A nanobody against a cytosolic fatty-acid binding protein domain

An aspartate marks this site, ending a short run of strand in which phenylalanine and alanine give way to two acidic residues. The target is a cytosolic fatty-acid binding proteins domain-containing protein from Cordycipitaceae. All structures and binding outcomes here are computed predictions, not measurements.

Target: MSGVGGDPASPNTQASNKRFSSNHFGNIPNAISKKMQDVIIGKYRLSKTENFDAFLAEIGLGYIKRKLAQSTSPEITISRDGDRWTMVTSSALSTSQVSFVLGEDFAEDRQDGVSVTSRVTADENRSNTWTQTQKPGDGKDVTIVREFGDKELKVTSTVNGVTAHRVYVRV

Starting nanobody: QVQLVESGGGLVQPGRSLRLSCAASGYSSDLKTSAWYRQAPGKQRELVASIFRSGNINYADSVKGRFTISRDNGKNTVYLQMNSLKPEDTAVYYCNVNNNAYWGQGTQVTVSS

Backbone model:
Amino acid sequence: MSGVGGDPASPNTQASNKRFSSNHFGNIPNAISKKMQDVIIGKYRLSKTENFDAFLAEIGLGYIKRKLAQSTSPEITISRDGDRWTMVTSSALSTSQVSFVLGEDFAEDRQDGVSVTSRVTADENRSNTWTQTQKPGDGKDVTIVREFGDKELKVTSTVNGVTAHRVYVRV
Amino acid sequence: QVQLVESGGGLVQPGRSLRLSCAASGYSSDLKTSAWYRQAPGKQRELVASIFRSGNINYADSVKGRFTISRDNGKNTVYLQMNSLKPEDTAVYYCNVNNNAYWGQGTQVTVSS
Repeated sequence: MSGVGGDPASPNTQASNKRFSSNHFGNIPNAISKKMQDVIIGKYRLSKTENFDAFLAEIGLGYIKRKLAQSTSPEITISRDGDRWTMVTSSALSTSQVSFVLGEDFAEDRQDGVSVTSRVTADENRSNTWTQTQKPGDGKDVTIVREFGDKELKVTSTVNGVTAHRVYVRV
Repeated sequence: QVQLVESGGGLVQPGRSLRLSCAASGYSSDLKTSAWYRQAPGKQRELVASIFRSGNINYADSVKGRFTISRDNGKNTVYLQMNSLKPEDTAVYYCNVNNNAYWGQGTQVTVSS
């Protein structure tokens, strides 16, 4: 069942729609240091969740699908090849994969079956933080903020002001 | 591994048409999300057209009404029909199928002014 295996944004996967007007301060999308890559690249297992049922209800999942999604403990594996990032989300129910370049729009089939245009950007002030927007066109936009730390990935997902928090631990 | 081969590019005059093809091979027997991207010299690669697993289609504003994406699941092929071409459509065009991590070589489209 699509969308049931975890975080609606986890299967998927960026861009900055803003450019600096001057090249001496240029936006450095996709420029991730070796040390920061070590913080991001890896495997993560879901450890904690808060308000995820309300979030799933707001994106439109029915009761049965919400309970099924919440019964899984997905793992996320993040890797990089050149400027392309790959996020693989695996659970007992399904495996999905997305690949993207920071700052580029990409087409995404969410696990819940909704078709979105997505973009992932690195926060200019906090390069260990990714923001993903999912835009379904004729539905509700979703924002997912991922904060990568040495041992944890904190994921904040928001739709129509309804916010869920999920914490993954590095394994 | 999935391999992607883009073809159908060329040099054309403004107002003319081209049809691009993207052949997917390997273990990708089921085309779900498919998309065309382009990269003009000195610019960041951009998403041009998407056809989703559901059959829903989305276009960048700059090509809406002129370009048509389609796919043939029996041939594992995605197409981009490009009509009323403009000089600003000049770019290398790339496809991506099923969120494949790797790009093909692309196909050059040049619209001479």

Numbering runs sequentially along each chain, without an antibody scheme. The aspartate is target Asp109, initially hydrogen-bonded to binder Thr33 and the backbone of binder Arg53. CDR2 reaches target Ser115 to Thr117, CDR3 meets target Val98 and Arg84, and the framework covers target Glu104 to Phe106.

Design 1. With valine in place of Ala101 in CDR3, the variant is predicted to be a far better binder than the start. The alanine's backbone bonds to target Arg84, whereas valine only grazes target Gln97. The gain may owe more to a shifted pose, in which binder Tyr37 engages target Glu104 and Asp105, and binder Asn56 bonds to target Ser115. This becomes the working design.

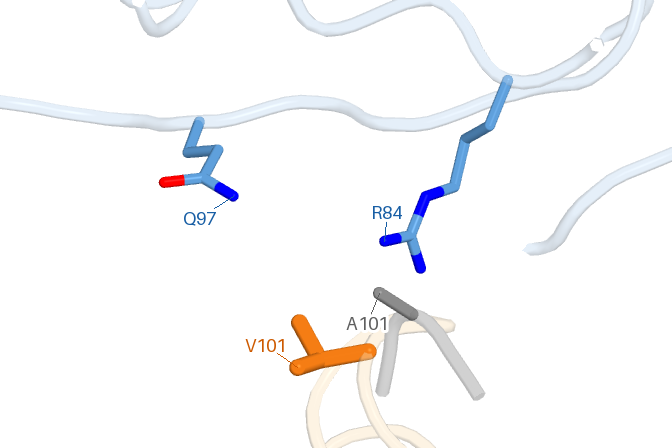
Valine in place of Ala101 near target Arg84 and Gln97, with the old side chain gray, the new orange and target residues blue. Dashes in these pictures mark polar contacts in a single prediction; the description keeps to bonds found in a majority of the models.

Design 2. Putting asparagine in place of Ser50 in CDR2 and serine in place of Asn99 in CDR3 should make binding far weaker. The original residues lightly touch target Ala107 and Asp109, respectively. The variant cannot be placed reliably, and neither edit can be blamed alone.

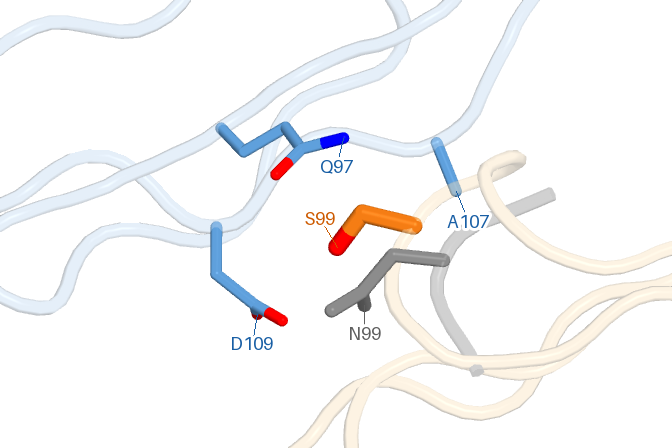
Serine in place of Asn99, with target Gln97, Ala107 and Asp109.

Design 3. The predicted outcome of glutamate in place of binder Val101 is a large loss of engagement. Valine brushes target Gln97, while the variant has no dependable pose. A negative charge may be unwelcome here, even with target Arg84 nearby.

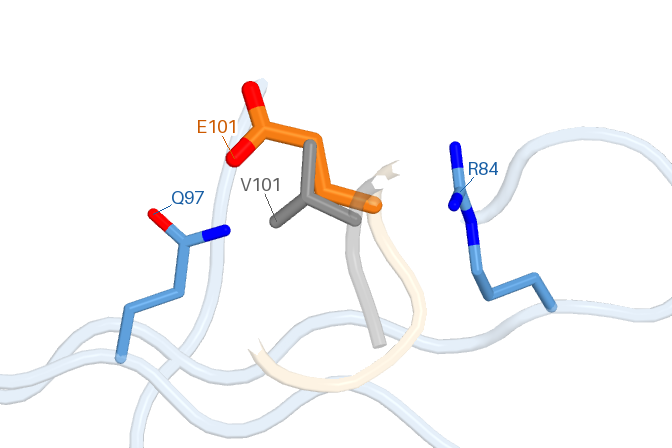
Glutamate in place of binder Val101, with target Arg84 and Gln97.

Design 4. With leucine in place of Phe52 in CDR2, the variant is modelled as a much worse binder than the working design. The ring spans target Ala107, Glu108, Ser115 and Val116, and without it no convincing complex forms. Leucine is also hydrophobic, but probably lacks the flat breadth to bridge these two strands.

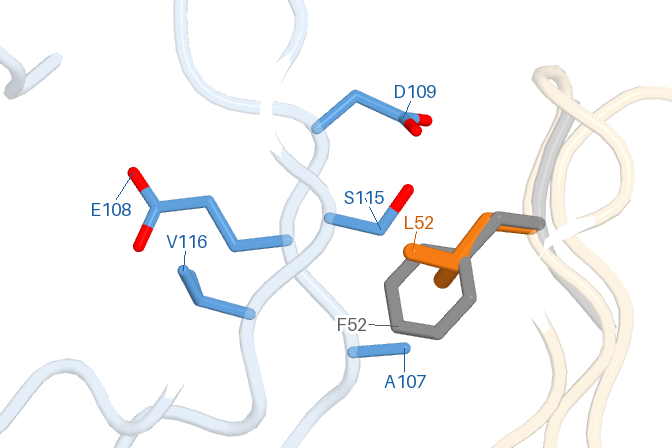
Leucine in place of Phe52, with target Ala107 to Asp109, Ser115 and Val116.

Design 5. Introducing valine in place of Ser29 in CDR1 and glycine in place of Asn98 in CDR3 should make binding tighter. Neither original residue holds a steady contact, nor does the valine, and glycine just reaches target Gln97. The pose shifts, however, and binder Thr33 gains hydrogen bonds with target Asp109. Glycine may let CDR3 settle, though the edits are not separated. Both enter the working design.

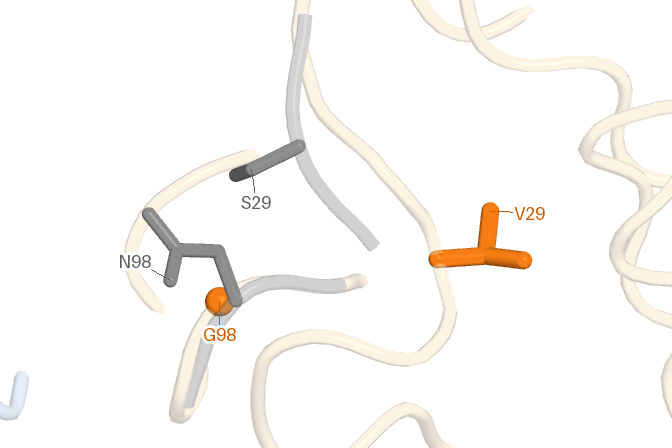
Glycine in place of Asn98 and valine in place of Ser29, with no target residue close enough to draw.

Design 6. The expected outcome of histidine in place of Thr33 in CDR1 and leucine in place of Asn99 is a large loss. Thr33 lies against target Ala107 and Glu108 and bonds to Asp109. Asn99 now rests on target Val98 and Glu108 and bonds to the target backbone at Gln97, Ser99 and Asp109. The variant's placement is uncertain, and either crowding or lost hydrogen bonds could be responsible.

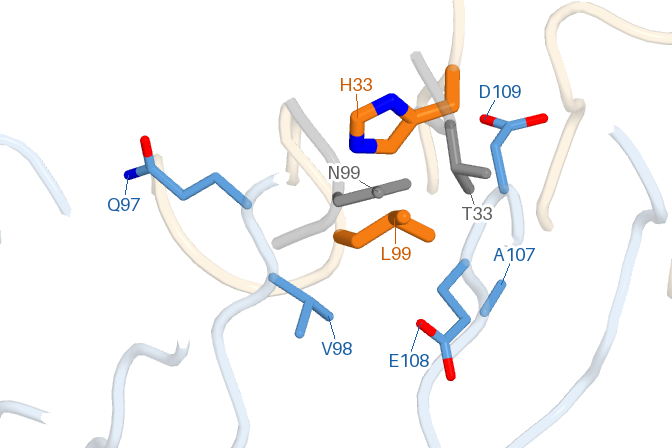
Leucine in place of Asn99 and histidine in place of Thr33, with target Gln97, Val98 and Ala107 to Asp109.

Design 7. With arginine in place of Asn99, the variant is predicted to bind far worse than the working design. No reliable pose emerges. Although target Glu108 and Asp109 offer opposite charge, the long side chain probably cannot reproduce the compact amide's bonds to the target backbone.

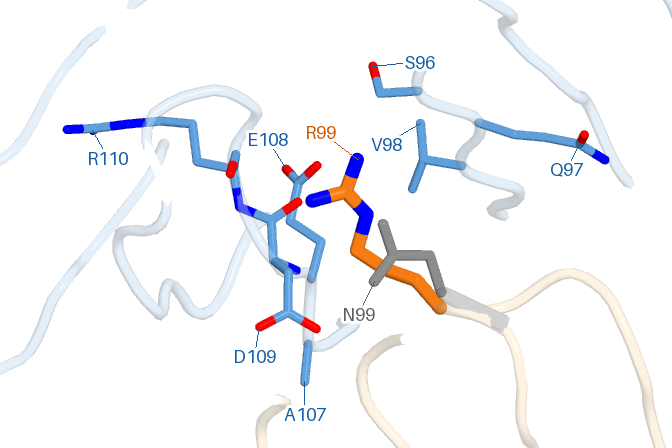
Arginine in place of Asn99, with target Ser96 to Val98 and Ala107 to Arg110.

Design 8. Putting glycine in place of Asn99 should weaken binding greatly. The packing and hydrogen bonds give way to faint contact with target Gln97 and Asp109, and the framework resettles. Glycine cannot crowd anything, which suggests that the asparagine actively holds the loop on the target.

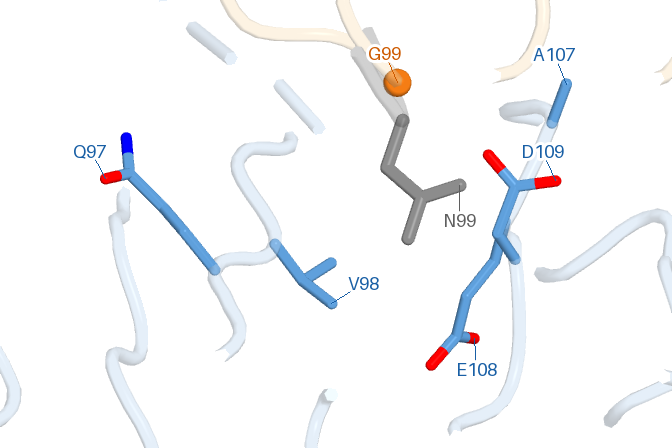
Glycine in place of Asn99, with target Gln97, Val98 and Ala107 to Asp109.

Design 9. The computed outcome of aspartate in place of Ser54 in CDR2 is a large loss. A hydrogen bond to target Ser115 dwindles to a touch, and the shifted binder lifts Thr33 off target Ala107. Repulsion from this acidic face is a plausible cause.

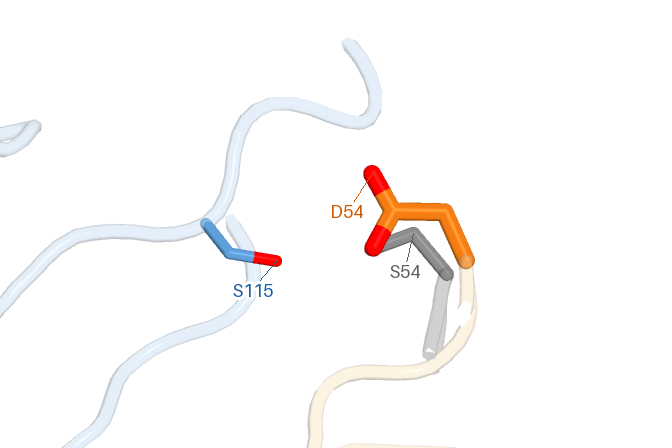
Aspartate in place of Ser54, with target Ser115.

Design 10. With phenylalanine in place of Asn100 in CDR3, the variant is expected to be a much poorer binder. Asparagine lies against target Ser99 and bonds to the backbone of target Ala107, while the variant finds no trustworthy pose. The ring cannot supply that bond and may be too bulky.

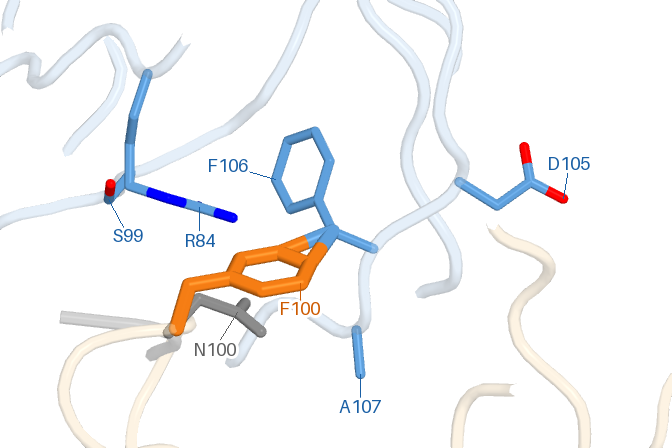
Phenylalanine in place of Asn100, with target Arg84, Ser99 and Asp105 to Ala107.

Design 11. Introducing alanine in place of Thr33 should tighten binding. Alanine gives up the hydroxyl's bonds to target Asp109, but keeps its own backbone bond there and the packing against target Ala107 and Glu108. The smaller residue may allow better seating, since binder Asn100 now reaches target Phe106 and bonds through its backbone to target Arg84. The edit joins the working design.

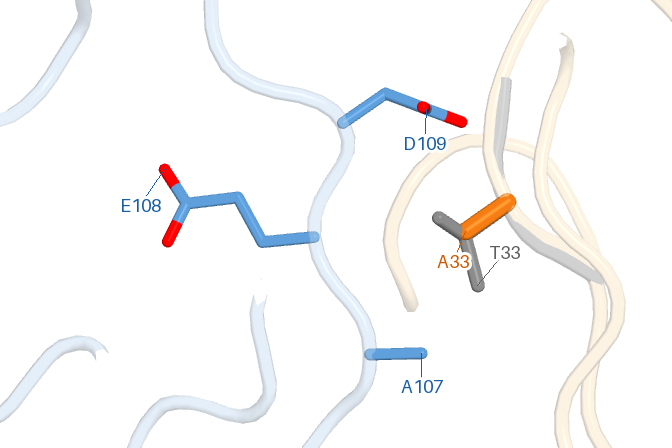
Alanine in place of Thr33, with target Ala107, Glu108 and Asp109.

Design 12. The predicted outcome of glutamine in place of Asn56 in CDR2 is essentially no change. The longer amide trades a hydrogen bond to target Ser115 for glancing contact with that serine and target Pro136, so the bond appears dispensable. The working design keeps asparagine.

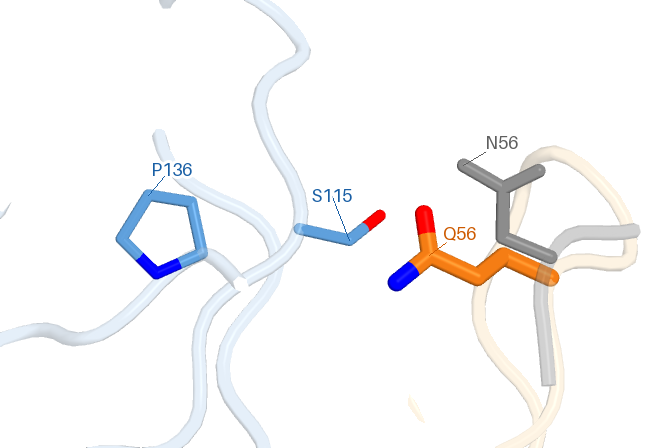
Glutamine in place of Asn56, with target Ser115 and Pro136.

Design 13. With threonine in place of Asn99, the variant is modelled as a far worse binder. Packing against target Val98 and Glu108 disappears, as do the bonds to the target backbone, and threonine merely skims target Ser99, Ala107 and Asp109. Being small and polar is apparently insufficient without the amide's reach and shape.

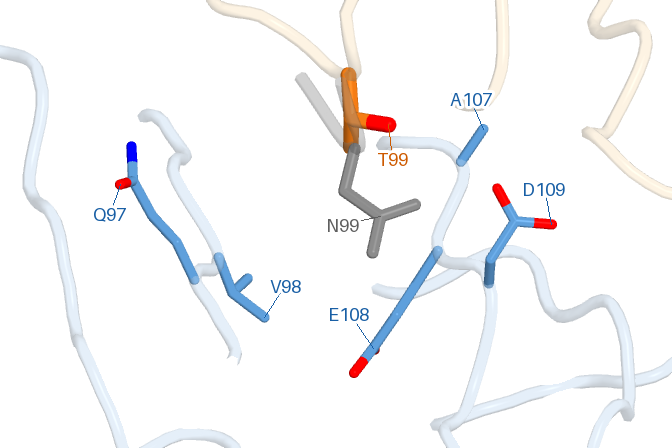
Threonine in place of Asn99, with target Gln97, Val98 and Ala107 to Asp109.

Design 14. Putting glutamine in place of Lys32 in CDR1 should leave binding about the same. Lysine only grazes target Asp109, and glutamine touches target Ser96, Gln97 and Asp109 just as lightly. With no salt bridge to lose, the charge seems to matter little. Lysine stays.

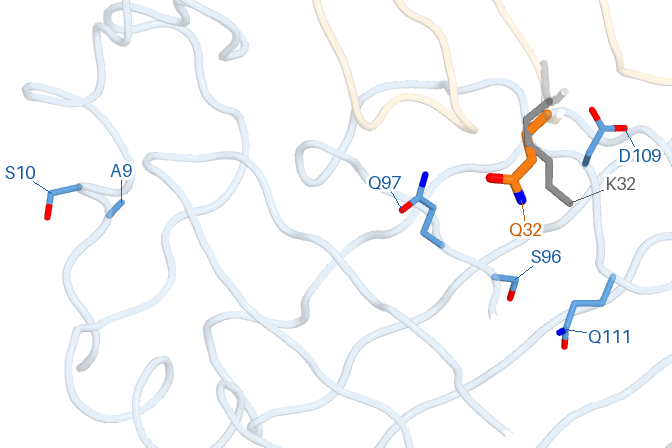
Glutamine in place of Lys32, with target residues including Ser96, Gln97 and Asp109.

Design 15. The expected outcome of aspartate in place of Ala33 is a large loss. Alanine sits directly against target Ala107 and Glu108, and the variant has no credible placement. A carboxylate here would probably be both cramped and repelled by target Glu108 and Asp109.

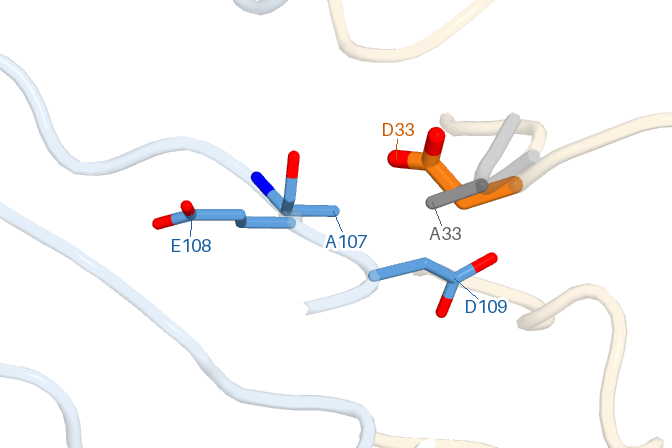
Aspartate in place of Ala33, with target Ala107, Glu108 and Asp109.

Design 16. With glycine in place of Ser50 and proline in place of Asn56, the variant is predicted to bind far worse. It loses a light touch on target Ala107 and the hydrogen bond to target Ser115. These contacts hardly explain the drop, since glutamine at position 56 sheds that bond harmlessly. Either edit might instead disturb the CDR2 backbone.

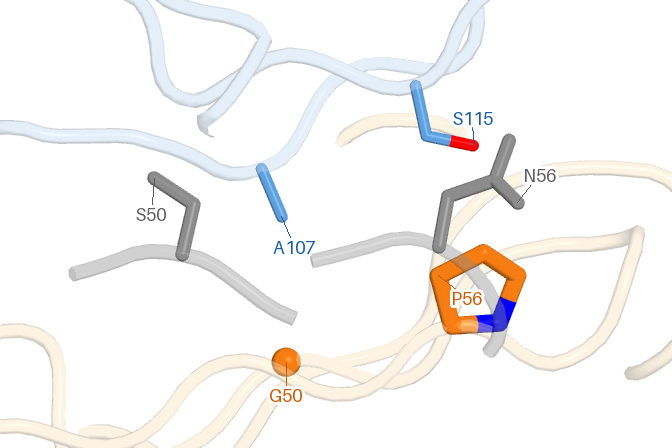
Proline in place of Asn56 and glycine in place of Ser50, with target Ala107 and Ser115.

Design 17. Introducing asparagine in place of Ala33 should make binding much weaker. It bonds to target Asp109 but forfeits the packing against target Ala107 and Glu108. As the pose moves, binder Phe52 and Arg53 lose their hold on target Asp109, and binder Asn99 leaves target Val98. Since asparagine is neutral, extra bulk alone may be enough to unseat the interface.

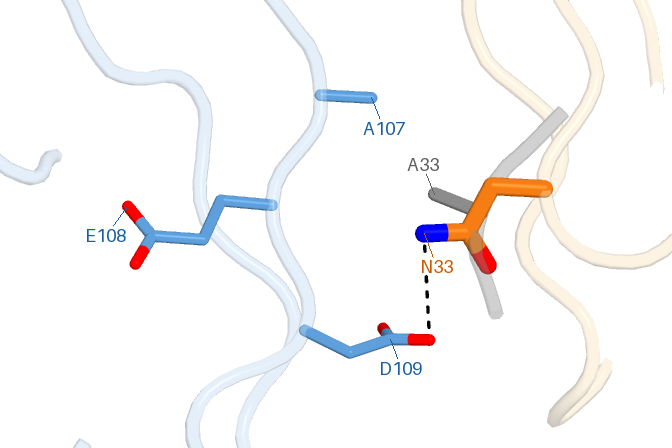
Asparagine in place of Ala33, with target Ala107, Glu108 and Asp109.

The best overall is design 11, carrying Val29, Ala33, Gly98 and Val101. Its interface is confidently modelled, and it is predicted to bind far better than the start.

Final nanobody: QVQLVESGGGLVQPGRSLRLSCAASGYSVDLKASAWYRQAPGKQRELVASIFRSGNINYADSVKGRFTISRDNGKNTVYLQMNSLKPEDTAVYYCNVGNNVYWGQGTQVTVSS

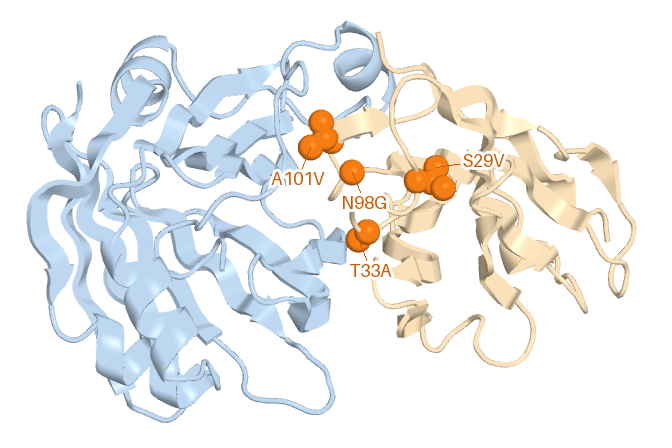
The final complex, with the target pale blue, the binder pale orange and side chains that differ from the start as orange spheres.

The predictions favor a binder that fits closely against the target strands around Val98 and Ala107 to Asp109. On the binder, that means a broad aromatic ring at 52, a small side chain at 33, with alanine the best tried, and asparagines at 99 and 100 to bond with the target backbone. Valine suits 101, where it ends up against target Gln97 and Val98, while binder Val29 and Gly98 are supported only as a pair. Framework Tyr37, Gln44, Arg45, Leu47 and Trp103 extend the interface, though no edit tests them.

Binder positions 32 and 56 each tolerate glutamine. The predictions argue against acidic residues at 33, 54 or 101, added bulk at 33 or 100, leucine at 52, glycine at 50 combined with proline at 56, and every replacement tried for Asn99.